# Shaping a nanobody against a bacterial SCP2 domain-containing protein

Our starting design is a 112-residue nanobody set against a bacterial SCP2 domain-containing protein. Every structure and outcome here reflects a computed view of the interface rather than a laboratory measurement.

Target: MPEFPSVEWFRAAADLLNASDSFKRLGTCDAEMGVQVGDRYFEIDFEAFEVKDVKEIDAKRAEELDFVLVQSPEAWRAMIEDIQKNGRATHEYTLNSLDLRSAEEFARGKDYHRRDTFYRFNQTFQEFFDMAAKIPTTFPAGVA

Starting binder: EVQLVESGGGLVQAGGSLRLSCVASGITIEGDLMAWYRQPPGNERDWVATIFGDSARYADSVKGRFTVSRDNAKNTLYLQMNSLEPEDTATYYCWDFGNKIWGQGTLVTVSS

Numbering is sequential along each chain, without an antibody scheme.

On the target's helices, binder L33 (CDR1) touches A12, and binder F97 (CDR3) covers D15 and L16. In CDR2, F52 and S55 meet the target loop residue P136, while T50 and R57 hydrogen-bond to the target backbone. From the framework, W47 rests on target K134, and E44 forms a salt bridge with target R25 while lying near the like-charged D21.

Each trial swaps residues in the binder and is compared with the reference, meaning the best design so far.

## 1. R57→F

R57 lies along target Q84 and A133 through P136, hydrogen-bonding to the backbone of Q84 and A133. With this swap, the complex is predicted to be much less stable. Phenylalanine touches the same residues but cannot donate those bonds, which suggests that contact alone is insufficient here.

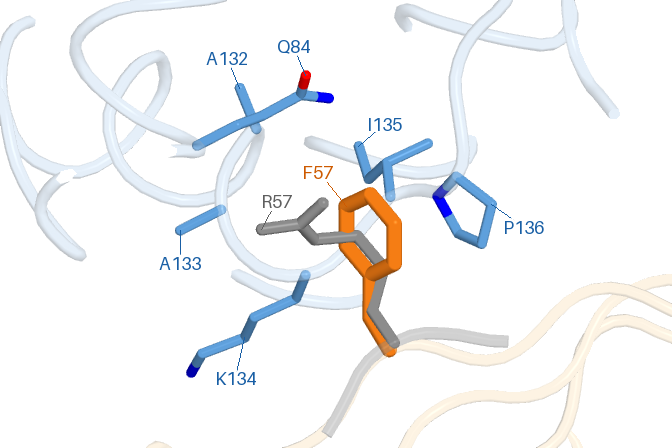
R57→F beside target Q84 and A132 through P136, with the old side chain gray, the new one orange and the target blue. Here and below, any dashes link polar atoms that lie close in one sampled model; the text goes by what most predictions agree on, which may be fewer bonds.

## 2. S55→R + A56→M

S55 rests on target P136, which A56 only grazes. One would expect this variant to bind more weakly than the reference. R55 also reaches target M1, but binder R57 loses its packing against A133, so the added bulk may disturb that neighbor.

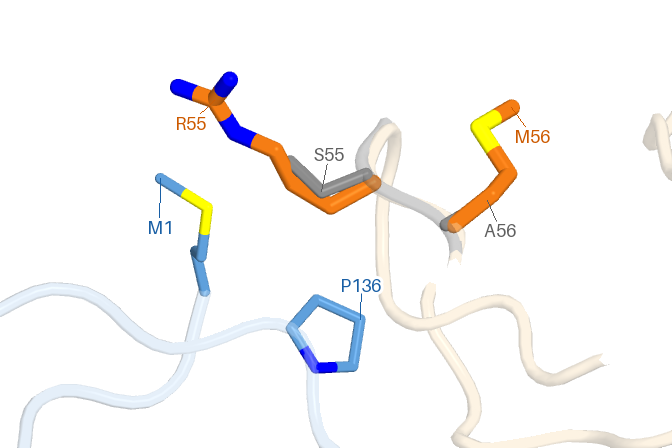
S55→R + A56→M with target M1 and P136.

## 3. S55→K + R57→W

S55 contacts target P136, and R57 holds the backbone of Q84 and A133. The computed outcome is strongly negative for binding. No reliable placement emerges. Losing arginine's hydrogen bonds is a likely cause, though the lysine may contribute.

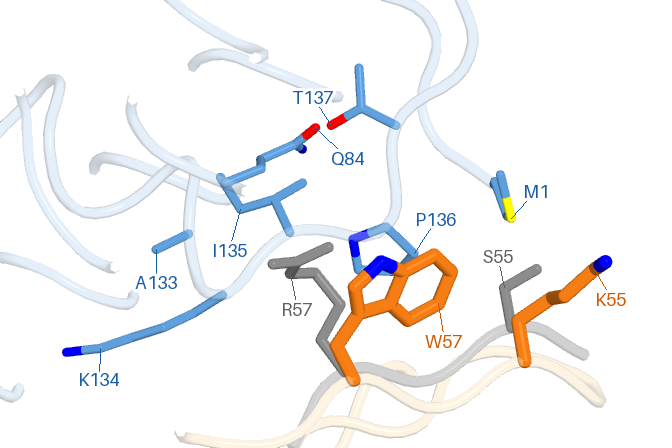
S55→K + R57→W near target M1, Q84 and A133 through T137.

## 4. F97→N

F97 lies against target D15 and L16. With asparagine in place, the modelled binder plausibly binds worse. N97 merely brushes A12, D15 and L16, the binder shifts, and its L33 leaves target A12. A small polar group probably covers this helix poorly.

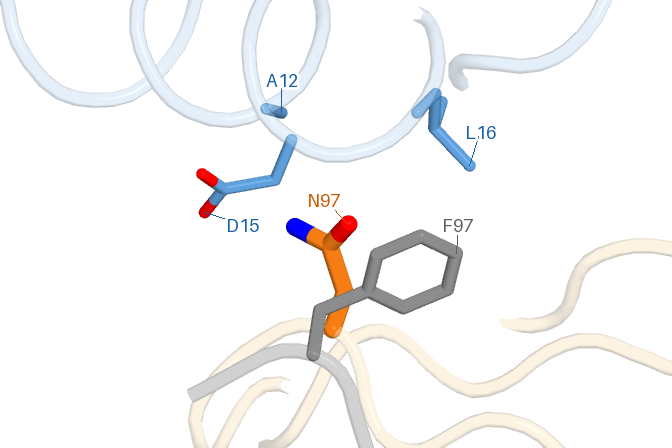
F97→N with target A12, D15 and L16.

## 5. F97→W

The phenyl ring on target D15 and L16 becomes a larger indole. The bottom line is much poorer predicted binding. The binder has no dependable pose, perhaps because the site cannot accommodate the wider ring.

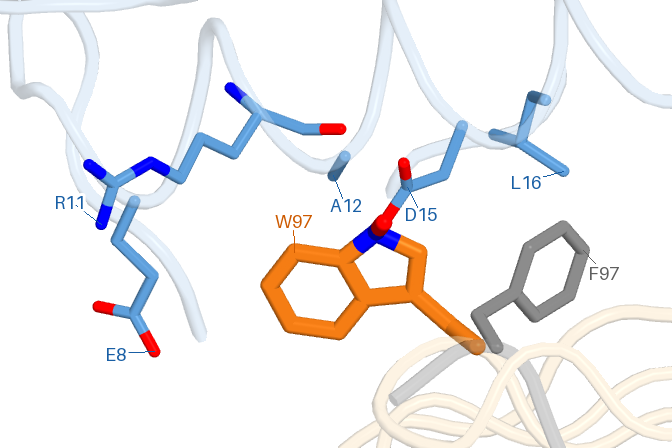
F97→W with target E8, R11, A12, D15 and L16.

## 6. L33→W + F52→I

L33 touches target A12, while F52 spans P2, E8 and P136. If the binder acquires both swaps, the complex is predicted to be less stable. W33 adds contacts with L16 and I135, and I52 gives up E8. These mixed changes do not reveal which swap is responsible.

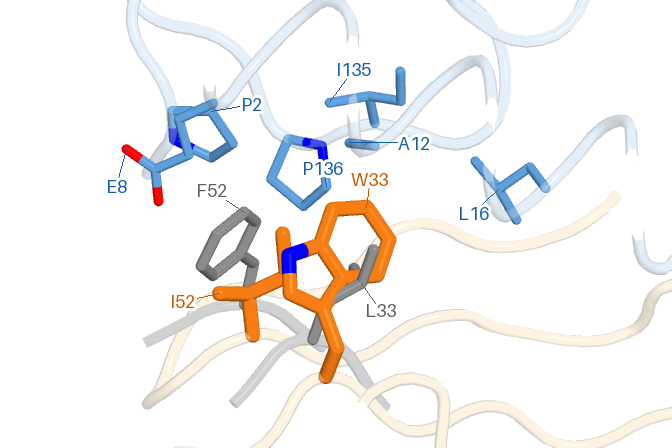
L33→W + F52→I among target P2, E8, A12, L16, I135 and P136.

## 7. F52→Y + R57→Y

F52 meets target P2, E8 and P136, and R57 bonds to Q84 and A133. We would expect much weaker binding than with the reference. The resulting placement is uncertain. Tyrosine probably cannot reproduce arginine's backbone bonds, although neither swap is tested alone.

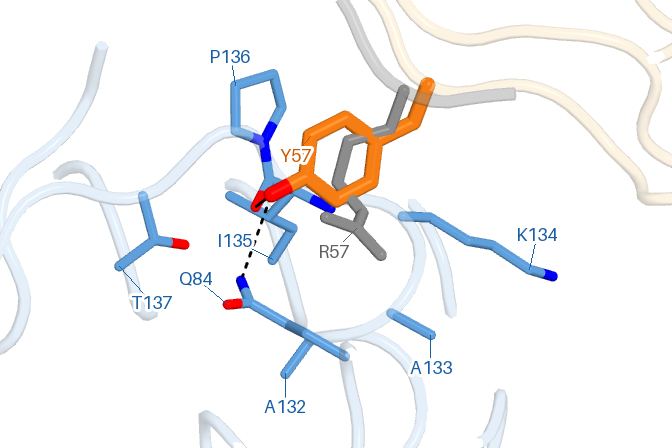
R57→Y with target Q84 and A132 through T137.

## 8. F52→V + G53→D

F52 covers target P2, E8 and P136, whereas G53 has no lasting contact. The computed outcome is positive for binding, and this variant becomes the reference. V52 keeps only P136, and D53 just grazes M1. The contacts do not explain the gain, and credit belongs to the pair.

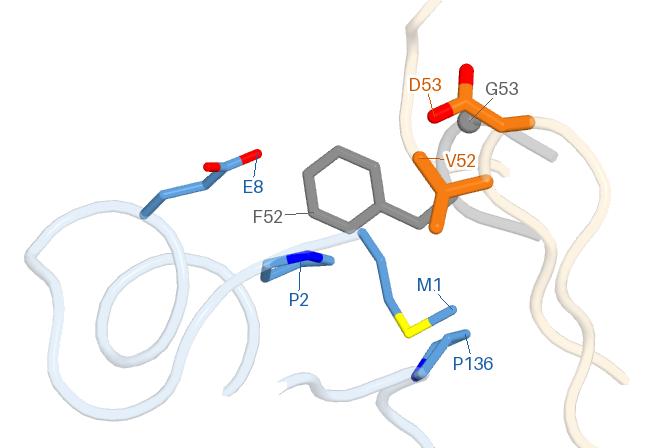
F52→V + G53→D with target M1, P2, E8 and P136.

## 9. S55→Y + A56→Y

S55 now skims target M1 and P136, and A56 skims P136. With both tyrosines in place, the binder is predicted to bind far worse. It adopts a different pose, with Y55 against target D15, N18 and A19 and hydrogen-bonded to N18, while Y56 finds no steady partner. The rings may be too bulky for the original arrangement.

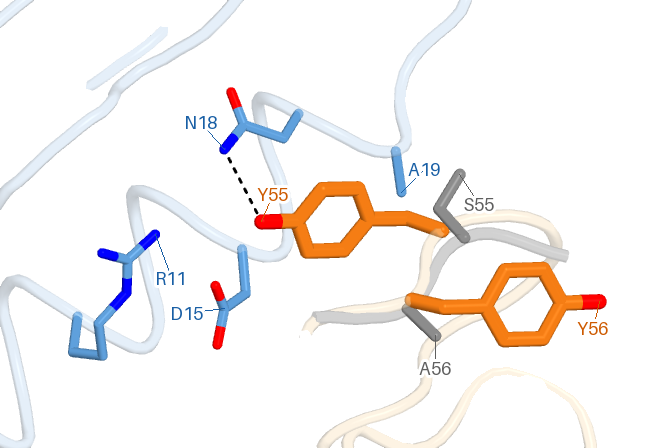
S55→Y + A56→Y near target R11, D15, N18 and A19, with the old binder laid onto the new pose.

## 10. L33→F + S55→A

L33 sits on target A12, and S55 lightly touches M1 and P136. The prediction comes down to improved binding, so both swaps join the reference. F33 reaches L16 as well as A12, and A55 settles against M1 and P136. Binder D53 gains a hydrogen bond to the M1 backbone, while E44 eases off target D21. Closer nonpolar contact and the new bond may both help.

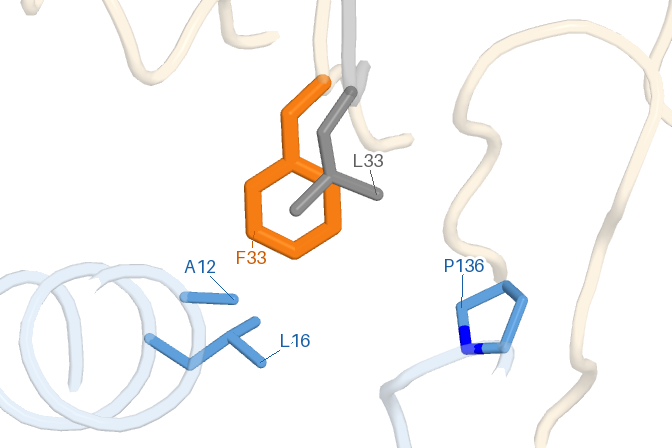
L33→F with target A12, L16 and P136.

## 11. F97→K

F97 covers target D15 and L16. Given a lysine here, the complex is expected to be much less stable. No trustworthy pose results. Although lysine could in principle pair with D15, it probably cannot replace a flat, nonpolar face against L16.

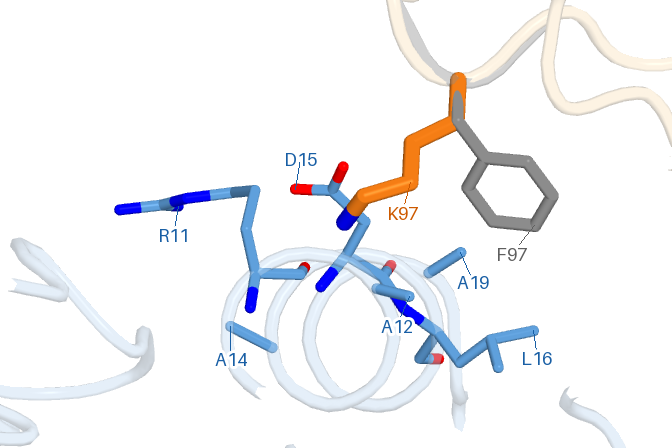
F97→K laid onto the earlier pose, near target A12, D15, L16 and A19.

## 12. V52→I + R57→G

In the current reference, V52 touches target P2 and P136, and R57 bonds to Q84 and A133. One would expect this variant to bind far more weakly. I52 retains only P2, and G57 scarcely reaches P136. Binder D53 loses its bond to M1 and approaches the like-charged target E8. Removing arginine plausibly loosens CDR2, though the isoleucine may share the blame.

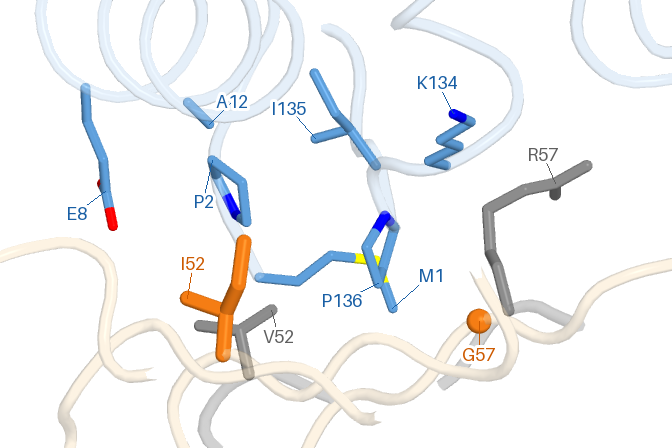
V52→I + R57→G with target M1, P2, E8 and K134 through P136.

## 13. A55→M + F97→R

A55 contacts target M1 and P136, and F97 contacts D15 and L16. The computed effect on binding is strongly negative. The binder cannot be placed with confidence. Charge at position 97 is a reasonable suspect, as with lysine, but bulk at 55 may matter too.

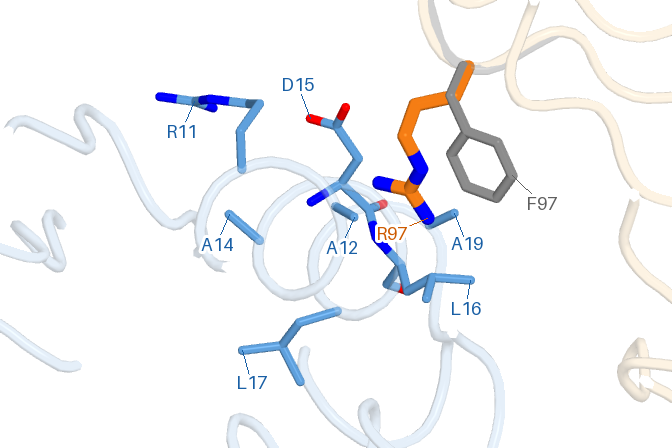
F97→R laid onto the earlier pose, near target R11, A12, D15 and L16.

## 14. F97→Y

This swap adds a hydroxyl to the ring lying on target D15 and L16. So modified, the modelled binder plausibly binds worse. Y97 keeps the same partners, so the contacts leave the loss unexplained. Partly burying a polar group may carry a cost.

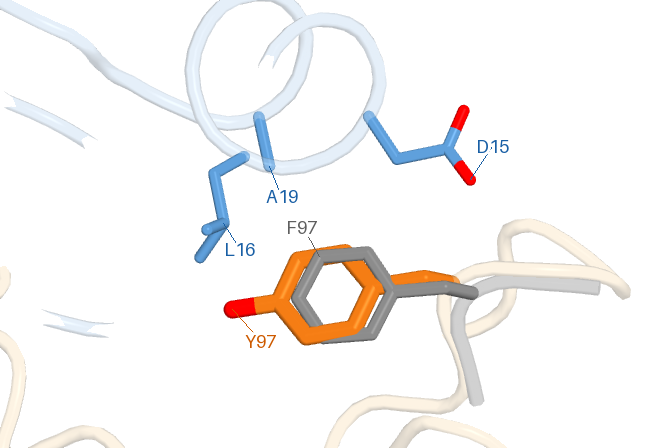
F97→Y with target D15, L16 and A19.

## 15. D53→G + F97→K

D53 bonds to the backbone of target M1, and F97 rests on D15 and L16. The upshot is much poorer predicted binding. No convincing pose appears. Lysine alone did the same in trial 11, so we learn little about D53.

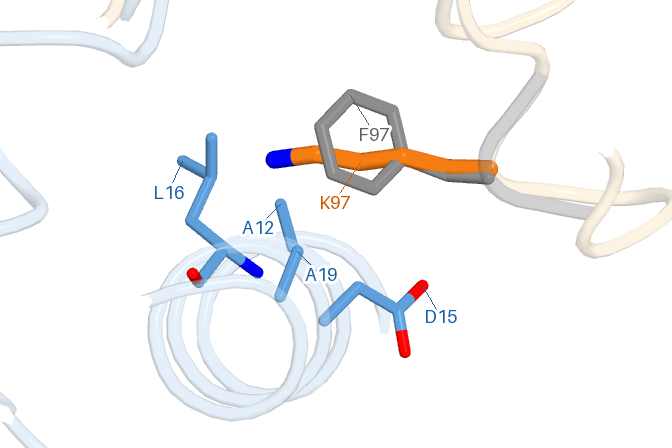
F97→K laid onto the earlier pose, beside target A12, D15, L16 and A19.

## 16. N99→T

N99, in CDR3, makes no consistent contact with the target. Once the binder acquires threonine, the complex is predicted to be more stable, and this variant becomes the reference. T99 has no steady contact either. However, binder F33 trades target L16 for P2 and E8, and binder T50 gains P136. The effect seems indirect, perhaps through the shape of CDR3.

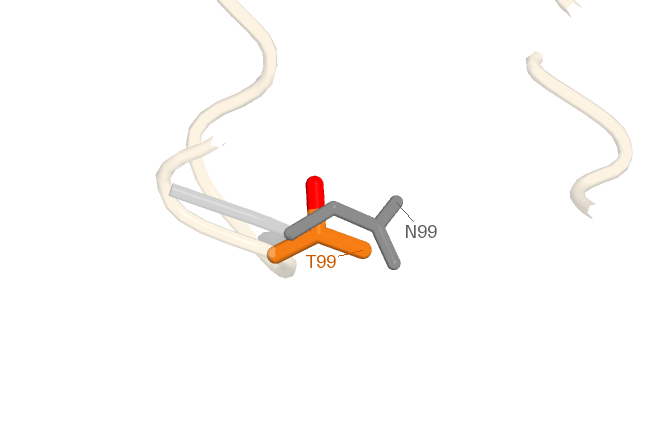
N99→T, with no target residue close enough to be drawn.

## 17. T50→M + F97→V

T50 bonds to the backbone of target K134 and touches P136, while F97 now spans A12, D15 and L16. We would expect much weaker binding from this pair. M50 touches L16 and K134 without the hydrogen bond, and V97 keeps only D15. Binder W95 picks up L16, but binder K100 loses its packing against D15. The missing bond and the missing ring could each contribute.

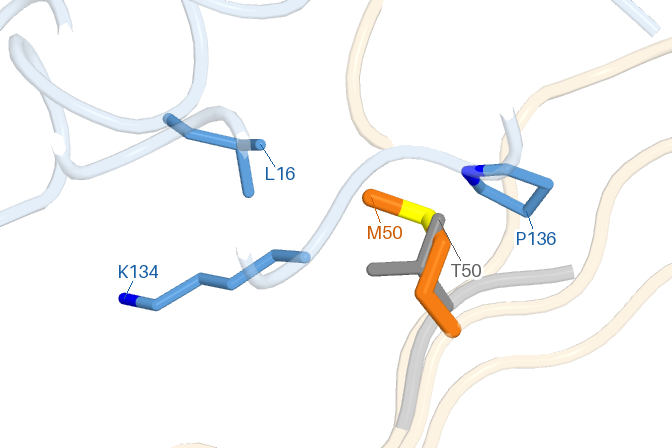
T50→M with target L16, K134 and P136.

## 18. V52→F + R57→T

V52 rests on target P136, and R57 bonds to Q84 and A133. Against the reference, the computed outcome is strongly negative. F52 contacts M1, P2 and E8, and binder D53 loses its bond to M1. T57 still touches K134 through P136 but is probably too short to make arginine's bonds. Either swap may add to the loss.

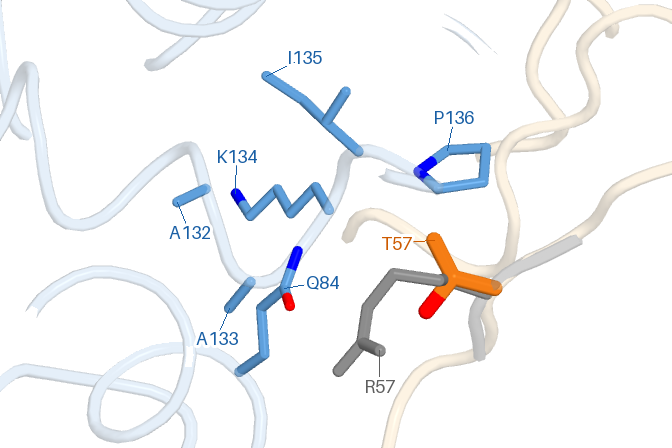
R57→T with target Q84 and A132 through P136.

## The resulting design

The best design comes from trial 16 and carries L33→F + F52→V + G53→D + S55→A + N99→T. It is predicted to bind far better than the start, with a confidently modelled interface.

Final binder: EVQLVESGGGLVQAGGSLRLSCVASGITIEGDFMAWYRQPPGNERDWVATIVDDAARYADSVKGRFTVSRDNAKNTLYLQMNSLEPEDTATYYCWDFGTKIWGQGTLVTVSS

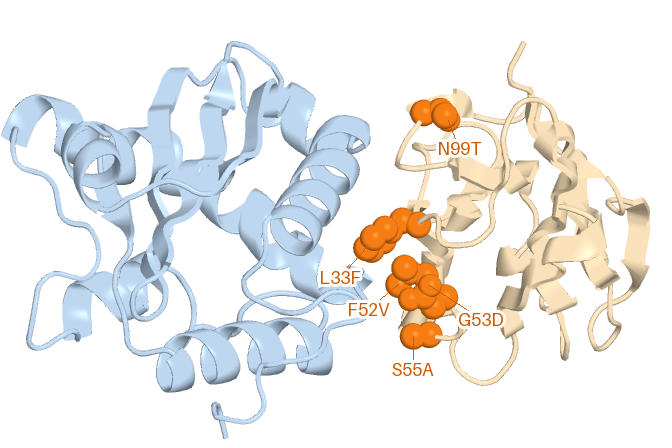
The whole final complex, with the target pale blue, the binder pale orange and side chains that differ from the start as orange spheres.

## What this target wants

The predictions most clearly favor arginine at binder position 57, to hydrogen-bond to the backbone of target Q84 and A133, and phenylalanine at 97, to cover the helix at A12, D15 and L16. Every variant replacing either fares worse, even with another aromatic residue at 97.

Around these anchors, they favor phenylalanine at 33 together with alanine at 55, and valine at 52 together with aspartate at 53. This puts compact nonpolar side chains against target P136 and a hydrogen-bond acceptor by the M1 backbone. Threonine at 99 appears to help indirectly. In the final model, binder T50 and W47 also hold target K134, binder W95 meets D15 and A19, and binder E44 and K100 form salt bridges with R25 and D15 respectively, though none of these is tested alone.

The predictions argue against giving up backbone hydrogen bonds and against polar, charged or oversized side chains at 97. On the weaker evidence of paired swaps, they also disfavor bulk at 55 and 56.